# Reading a nanobody interface on ZapE, one design at a time

## How the starting design sits

The target is the cell division protein ZapE from Micrococcaceae, possibly one domain of it. The binder is a nanobody, and both chains are numbered sequentially as shown.

Target: MDREPEPPVLRHGRVIVPGTARQLAVYGLFPPSPIQHRELQGANRIFRAKASEPELLWISFDELCAADASAGDYRGLAAGAELWVIDGVPAPESTDAGRQAEAWERFAEVLRELAAAKVALFVVGARPMDWAAASATAPDAGLRGTFPEIHRLLARLERVKSDEAVAIERVSGS

Starting binder: EVQLVESGGGLVQAGGSLRLSCVASGISRGLLLMAWYRQPPGNERDWVATIGPLGTNYADSVKGRFTVSRDNAKNTLYLQMNSLEPEDTATYYCWDPLEDIWGQGTLVTVSS

Structure prediction before any mutation:
Amino acid sequence: MDREPEPPVLRHGRVIVPGTARQLAVYGLFPPSPIQHRELQGANRIFRAKASEPELLWISFDELCAADASAGDYRGLAAGAELWVIDGVPAPESTDAGRQAEAWERFAEVLRELAAAKVALFVVGARPMDWAAASATAPDAGLRGTFPEIHRLLARLERVKSDEAVAIERVSGS
Amino acid sequence: EVQLVESGGGLVQAGGSLRLSCVASGISRGLLLMAWYRQPPGNERDWVATIGPLGTNYADSVKGRFTVSRDNAKNTLYLQMNSLEPEDTATYYCWDPLEDIWGQGTLVTVSS
Repeated sequence: MDREPEPPVLRHGRVIVPGTARQLAVYGLFPPSPIQHRELQGANRIFRAKASEPELLWISFDELCAADASAGDYRGLAAGAELWVIDGVPAPESTDAGRQAEAWERFAEVLRELAAAKVALFVVGARPMDWAAASATAPDAGLRGTFPEIHRLLARLERVKSDEAVAIERVSGS
Repeated sequence: EVQLVESGGGLVQAGGSLRLSCVASGISRGLLLMAWYRQPPGNERDWVATIGPLGTNYADSVKGRFTVSRDNAKNTLYLQMNSLEPEDTATYYCWDPLEDIWGQGTLVTVSS
């Protein structure tokens, strides 16, 4: 066997756009209420999760990718739950240089840790998330490397772009 | 390798009850997200119910009559069906959306 082992990638979960309640409900995912919010102690900071159950962590992109978060934080969080929902993921093609670029570097670190820990992941954002296309027009060299890595880490996850995955369900008032 | 096997289907009179089981094997992470679908004769598969870490959700047509539950110690998903109607006649499938696998199905026939 002449090839080196491929680095881990996410293998289970979905990338969901625009993240409607209907889309999420098909997977048993309900937007958490404020009473479900929890504080999780990281290495040197507290993370505010929208839900934290023994099986599930639901947390926003902004909270995870804050400037003071680190790989050690993510490794600890990844060990605690087998299923994650990361919501509020911005459109990568609208990224400004600076702080947003650094947030994407942290997002890539999150994904590397989740892939290594074999966590199932739902990535939820309001607008299309095409990291490969965004890489071609990225404003700095860091993003031109980071966006292809994010694309690779998520490439095996099925994408849900509209209500097409639930198009056969009857419309209801629930 | 993950496998799902449904059982418990059969013939039942309208108004009756039936409990379906779905036994999972080869699952290392437990029954994190599981769903029931049904396929009426000559029709497409329709979503019935989903159970996950935050609770359950049901199609409007079965709310109040069907209950999904799971027993992780037995790696088994259940669907309790009460107040059955002829329109509930279908082959019922369990689905693991994380592994993206389906069982072979179990037939439920509700007679008037």

Everything below, structures and outcomes alike, comes from computation; no experiment has checked any of it.

In the starting model, the binder's L33 (CDR1) and L98 (CDR3) rest on a nonpolar patch that includes the target's Y27, A120 and F122. In CDR2, T50 hydrogen-bonds to the backbone of V26, while P53 and L54 lie along L56. At the other edge, R29 and E99 hydrogen-bond to H12. D100 sits uncomfortably near E158, another acid.

Each design below is compared with the incumbent, the best design so far.

## The CDR2 tip and the start of CDR3

True or false: T50L + L54S would boost the binder's affinity for the target. Both mutations are in CDR2. T50 hydrogen-bonds to the backbone of V26 and touches Y27 and G28; L54 covers L56 and W58.

False; predicted affinity goes down, and the starting design remains the incumbent. L50 keeps its neighbors but not the hydrogen bond. S54 leaves L56 and W58 for L29, F30 and hydrogen bonds with G28's backbone. One likely factor is that leucine's side chain cannot hydrogen-bond to V26, though the pair hides each mutation's share.

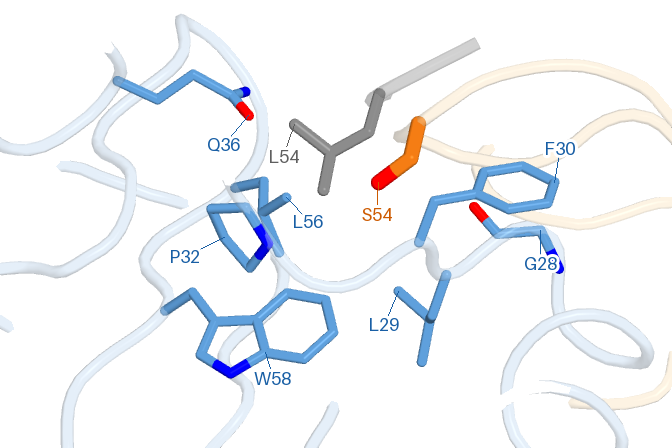
Close-up of L54S, with the old side chain gray, the new one orange and target residues, including G28, F30, L56 and W58, blue. Here and below, any dashes link polar atoms that lie close in one sampled model; the text follows the consensus of the predictions, so the two can differ.

My supervisor asked me to check this: is the N57S + P97R version a better binder than the incumbent? N57, late in CDR2, touches F30. P97, in CDR3, packs against Y27 and makes a backbone hydrogen bond to R14.

Yes, it is the better binder by prediction, and it becomes the incumbent. S57 still touches F30 and R97 still covers Y27, but the bond to R14 is gone. The new contacts are mostly in the framework, where Y37 bonds to the backbone of I168 and R45 pairs with V171 backbone to backbone. These may help, but neither mutation can be singled out.

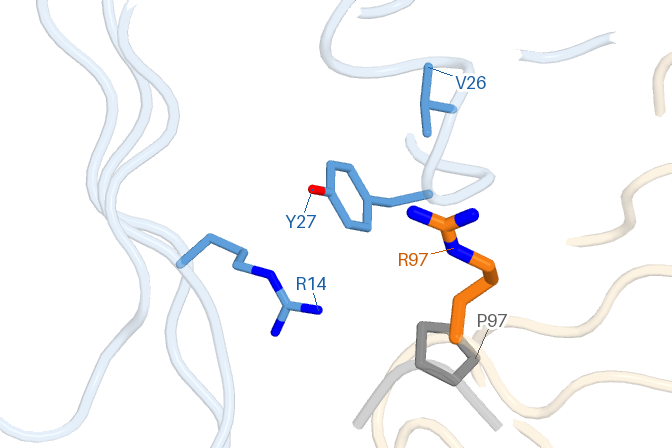
Close-up of P97R beside the target's R14, V26 and Y27.

If we introduced S28R + R97Y, should we expect the binder to improve? S28, in CDR1, only grazes E82, while R97 lies on Y27.

No, no meaningful change is predicted, and the incumbent stands. R28 finds no lasting partner. Y97 stays on Y27 and adds a hydrogen bond to the backbone of V26. The binder shifts, however, and L33 loses Y27, L29 and L83. Gains and losses plausibly cancel.

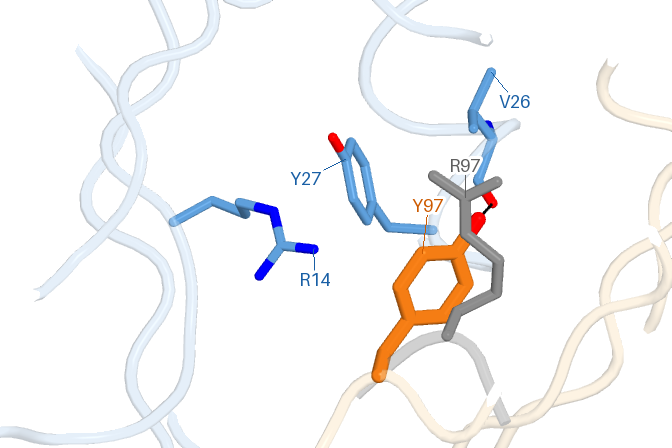
Close-up of R97Y beside the target's R14, V26 and Y27.

Tell me whether P53Y + T56M affects how the binder binds the target. Both positions are in CDR2: P53 packs against L56, and T56 just reaches F30.

It seems to: predicted binding weakens by a large margin, so the incumbent stays. The model cannot settle on a trustworthy placement, leaving no new contacts to read. Tyrosine is much bulkier than proline and may not fit here, but T56M changed too.

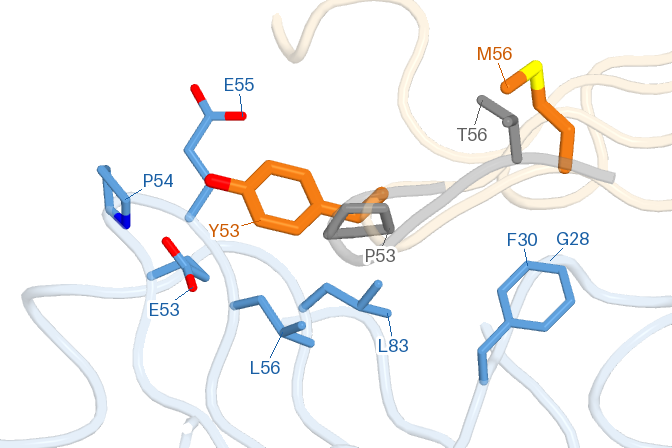
Close-up of P53Y and T56M near the target's F30, E55, L56 and L83.

## The CDR1 pocket and the edge near H12

Is the effect of L33M + W95I on affinity positive, negative or null? L33 sits in CDR1 among Y27, L29, L83 and F122; W95, opening CDR3, leans on V171.

Positive, according to the model, and this design becomes the incumbent. M33 keeps Y27, L29 and F122 but gives up L83, and I95 has no lasting contact. The binder shifts slightly in place, R29 now bonds to the backbone of E82, and R45 pairs with E169 instead of V171. Methionine keeps the pocket nonpolar, yet the contacts are no richer overall and do not really explain the gain.

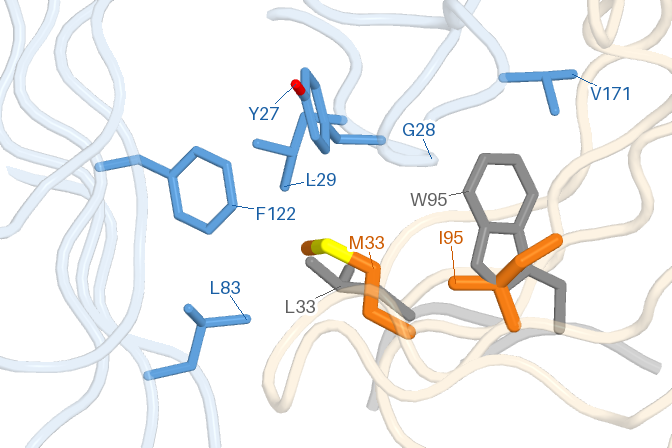
Close-up of L33M and W95I near the target's Y27, L29, L83, F122 and V171.

In which direction does R29Y + E99H push binding? R29, in CDR1, hydrogen-bonds to the backbones of E82 and K118. E99, in CDR3, lightly touches H12.

Nowhere, by prediction; it stays put, as does the incumbent. Y29 merely skims E82, while H99 now packs against H12. L98 picks up L83 but loses its backbone bond to H12. The new packing perhaps compensates for arginine's lost hydrogen bonds.

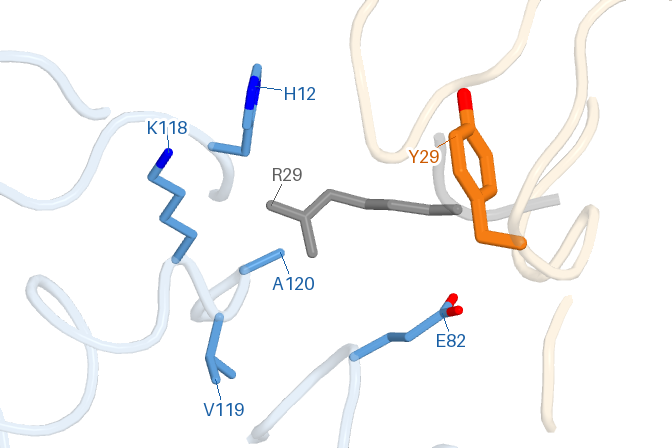
Close-up of R29Y near the target's H12, E82, K118 and A120.

True or false: M33F + D100Q would boost the binder's affinity for the target. M33 fills the pocket formed by Y27, L29 and F122, and D100, in CDR3, now forms a salt bridge with R14.

False; predicted affinity drops sharply, and the incumbent is unchanged. No reliable bound arrangement emerges. Glutamine is uncharged and cannot replace the salt bridge, which may be part of the trouble; the larger ring at 33 could be another part.

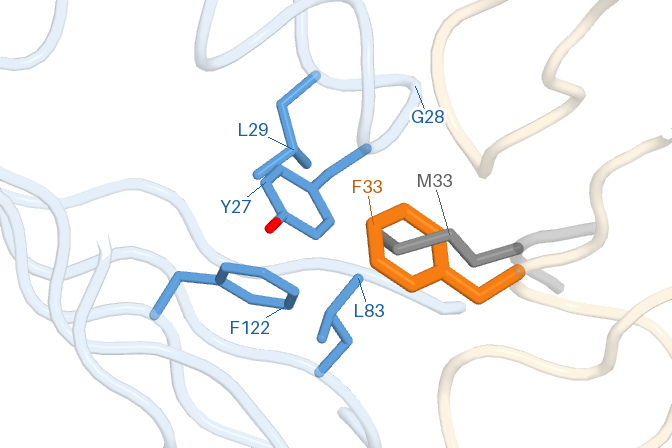
Close-up of M33F near the target's Y27, L29, L83 and F122.

## CDR1 and CDR2 along the target's loop

Is the R29F + L54N version a better binder than the incumbent? R29 bonds to the backbones of E82 and K118. L54 packs on F30, L56 and W58 and pairs with G28 through its backbone.

Yes, it is predicted to be the better binder, and it takes over as the incumbent. F29 now lies on H12 and A120. N54 lets go of W58 but hydrogen-bonds to the backbone of F30. R97 regains a backbone bond to R14, and L98 reaches L83. A nonpolar ring probably suits A120 better than a charged arginine, though the two mutations arrived together.

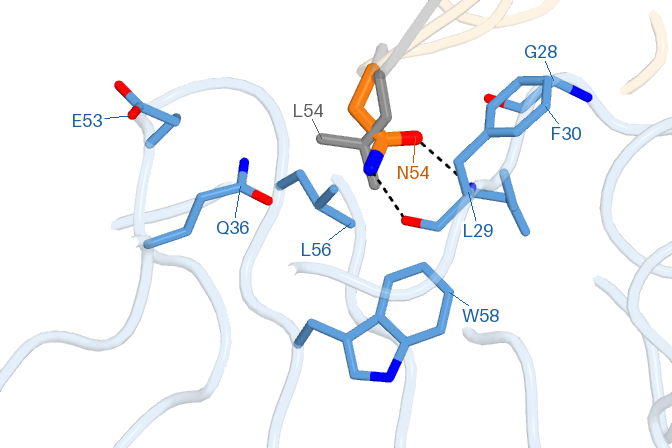
Close-up of L54N near the target's G28, F30, L56 and W58.

If we introduced G52Y + N54T, should we expect the binder to improve? G52, in CDR2, has only slight contact with Y27 and G28. N54 bonds to F30's backbone and packs on F30 and L56.

No, expect a steep decline in predicted binding; the incumbent holds. The model offers no pose worth trusting. Glycine has no side chain, so tyrosine may simply demand space that is not there.

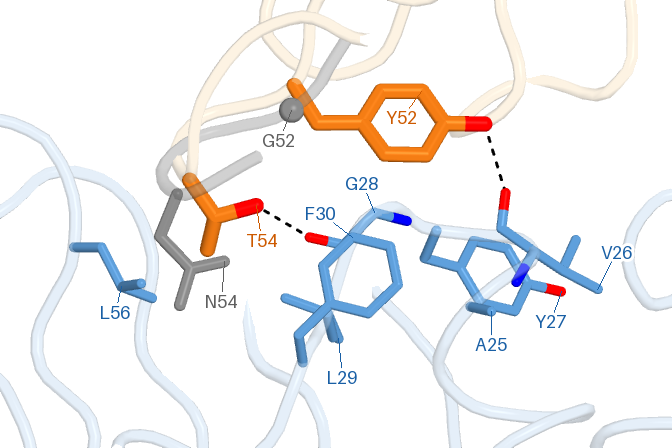
Close-up of G52Y and N54T near the target's Y27, G28, F30 and L56.

Tell me whether N54L + R97P affects how the binder binds the target. Both positions return to their starting residues. N54 has the contacts just described; R97 bonds to R14 through its backbone while its like charge sits close by.

It doesn't appear to, according to the prediction, and the incumbent stays. L54 packs on L29, F30, L56 and W58. P97 keeps the backbone bond to R14 and covers Y27. Leucine's wider nonpolar contact seems to offset asparagine's lost hydrogen bond.

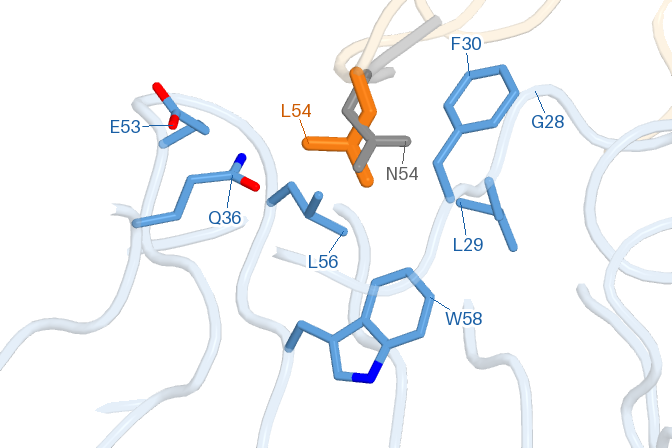
Close-up of N54L near the target's L29, F30, L56 and W58.

Is the effect of L32V + T56L on affinity positive, negative or null? L32, in CDR1, packs on E55 and L83; T56 has a marginal contact with F30.

Null, as far as the model can tell, and the incumbent remains. V32 keeps E55 but misses L83, probably because valine is shorter. L56 of the binder does no more at F30 than threonine did.

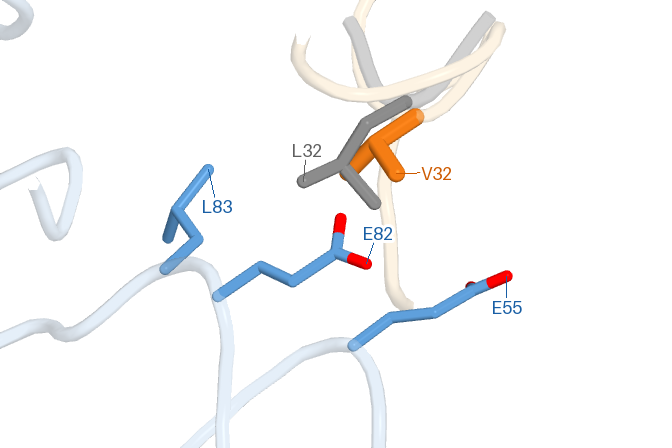
Close-up of L32V near the target's E55, E82 and L83.

In which direction does G52W + R97T push binding? G52 has little contact with Y27 and G28, and R97 holds R14 through its backbone.

Downward, the model predicts, so the incumbent stands. W52 is busy: it packs on G28, L29, L56 and L83 and bonds to the backbone of G28. T97 keeps the bond to R14 and adds Y27. But the binder shifts, costing M33 its contact with L29 and T50 its packing on V26. The bulky tryptophan may gain its contacts at its neighbors' expense.

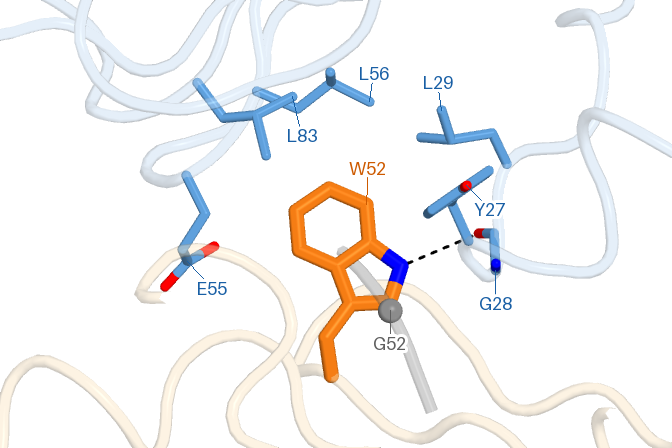
Close-up of G52W near the target's G28, L29, L56 and L83.

## The acidic end of CDR3 and its surroundings

True or false: E99D + D100G would boost the binder's affinity for the target. E99 hydrogen-bonds to H12, and D100 forms the salt bridge with R14.

False; predicted affinity falls a long way, and the incumbent is kept. D99 takes over the salt bridge with R14, G100 hardly meets V26 and Y27, and the whole binder adopts a different pose. An acid near R14 is apparently not enough if it comes from the wrong position.

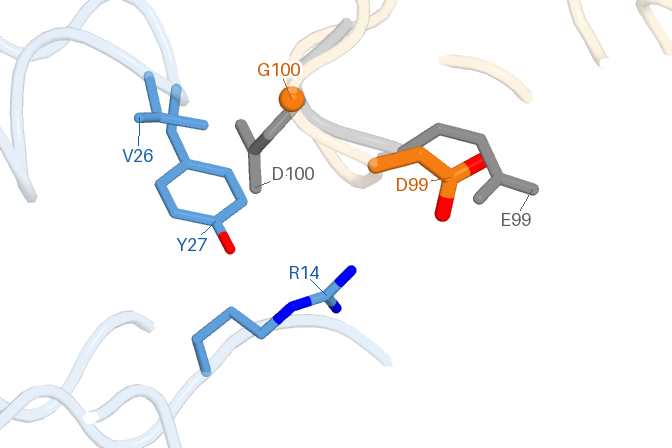
Close-up of E99D and D100G near the target's R14, V26 and Y27, with the old binder laid onto the new pose.

Is P53L + N54Y a better binder than the incumbent? P53 packs on L29 and L56, while N54 bonds to the backbone of F30 and touches L56.

No, it is predicted to be a poorer binder, and the incumbent stays. L53 swaps L29 for E55. Y54 leaves F30 and packs on E53 and L56. Farther off, L98 loses L83 and A120, and that lost nonpolar contact may explain part of the drop.

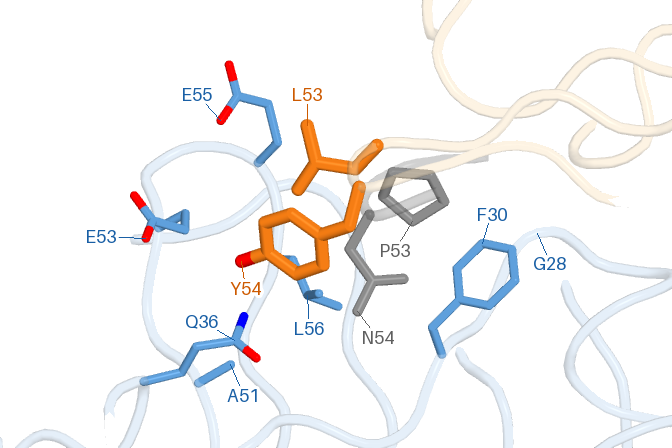
Close-up of P53L and N54Y near the target's F30, E53, E55 and L56.

If we introduced F29W + D100Y, should we expect the binder to improve? F29 packs on H12 and A120; D100 holds R14 by its salt bridge.

No, expect a decline in predicted binding, with the incumbent unchanged. W29 keeps both partners and adds E82. Y100 hydrogen-bonds to R14 and packs on R14 and E158. Neutral tyrosine cannot supply aspartate's charge, a likely reason for the loss.

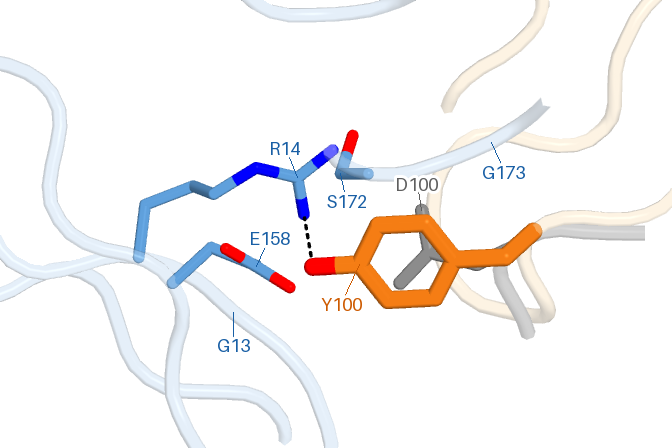
Close-up of D100Y near the target's R14, E158 and S172.

## The CDR2 turn and its neighbors

Tell me whether G55K + T56I affects how the binder binds the target. G55 brushes G28 and F30, and T56 barely meets F30.

It doesn't appear to, by prediction, and the incumbent remains. K55 packs on A25, G28, L29 and F30 and pairs with G28 through its backbone, while I56 has no lasting contact. Those additions might suggest a gain; the contacts do not show why none follows.

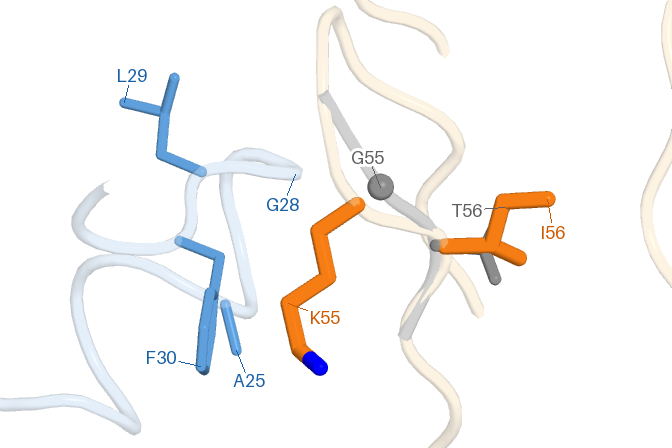
Close-up of G55K and T56I near the target's A25, G28, L29 and F30.

Is the effect of F29I + G52K on affinity positive, negative or null? F29 lies on H12 and A120, and G52 has slight contact with Y27 and G28.

Negative, and strongly so in the model; the incumbent stands. No dependable pose is found. Lysine puts a long, charged side chain where glycine had none, a plausible problem, but isoleucine also removes the ring at 29.

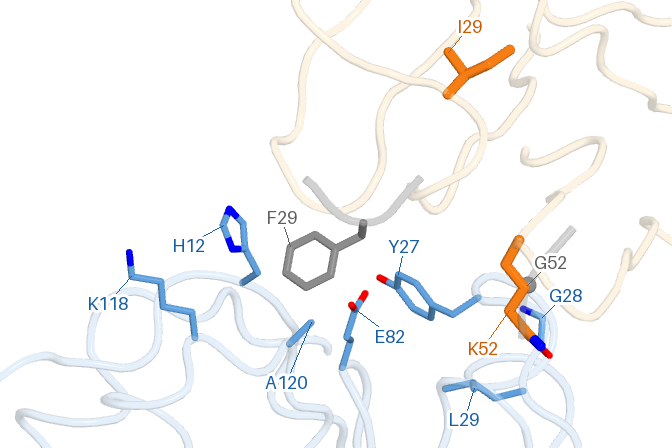
Close-up of F29I and G52K near the target's H12, Y27, G28 and A120.

In which direction does G52E + L98I push binding? G52 is the same lightly placed glycine, and L98, in CDR3, packs on L83, A120 and F122.

Downward, and far, by prediction; the incumbent is retained. Again the model cannot place the binder with confidence. Glutamate adds both bulk and charge at 52, which may be poorly tolerated, though the change at 98 could matter as well.

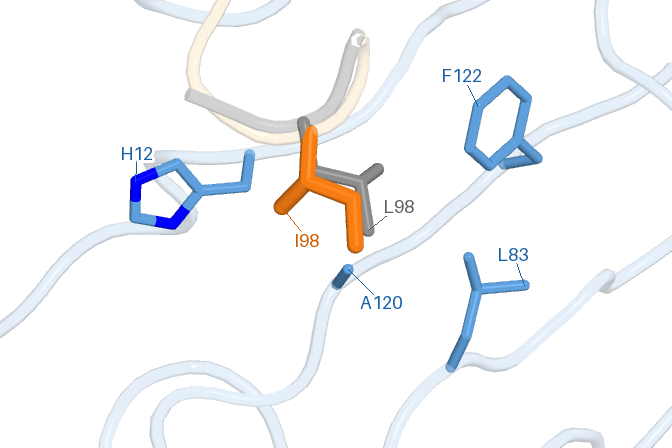
Close-up of L98I near the target's H12, L83, A120 and F122, with the variant laid onto the earlier design's pose.

## What this target wants from a binder

The best design overall is the one that brought in R29F + L54N, on top of N57S + P97R and L33M + W95I. It is predicted to be far better than the start.

Best design: EVQLVESGGGLVQAGGSLRLSCVASGISFGLLMMAWYRQPPGNERDWVATIGPNGTSYADSVKGRFTVSRDNAKNTLYLQMNSLEPEDTATYYCIDRLEDIWGQGTLVTVSS

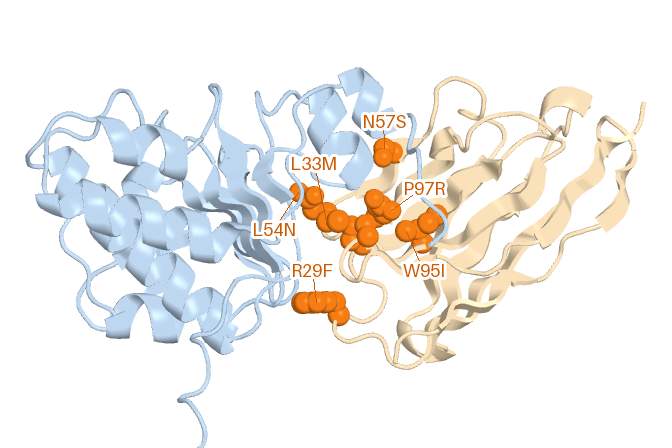
The whole final complex, with the target pale blue, the binder pale orange and the side chains that differ from the start shown as orange spheres.

The predictions favor a nonpolar core: M33 against Y27, L29 and F122, and L98 against L83, A120 and F122. Phenylalanine at 33 and isoleucine at 98 each appeared in a failing pair, so neither is condemned alone.

Beside that core, they favor an acid at 100 to meet R14. Glutamine, glycine and tyrosine there all accompanied losses, always with a second mutation. E99 adds a hydrogen bond to H12, though histidine was tolerated in an earlier incumbent. At 29, phenylalanine against H12 and A120 is the favored choice; tryptophan and isoleucine came with declines, again in pairs.

In CDR2, the predictions favor T50, which bonds to V26's backbone, and compact P53 near L29 and L56. At 54, asparagine bonding to F30's backbone and leucine packing more widely look about equal. S57 bonds to the backbone of A25 in the best design. The clearest warning concerns G52: tyrosine, tryptophan, lysine and glutamate all came with losses, so a side chain there is best avoided, even one that makes contacts of its own.

Positions 28, 32, 55 and 97 look more forgiving. Changes there can add or remove contacts with little predicted effect, a reminder that more contact does not always mean better binding.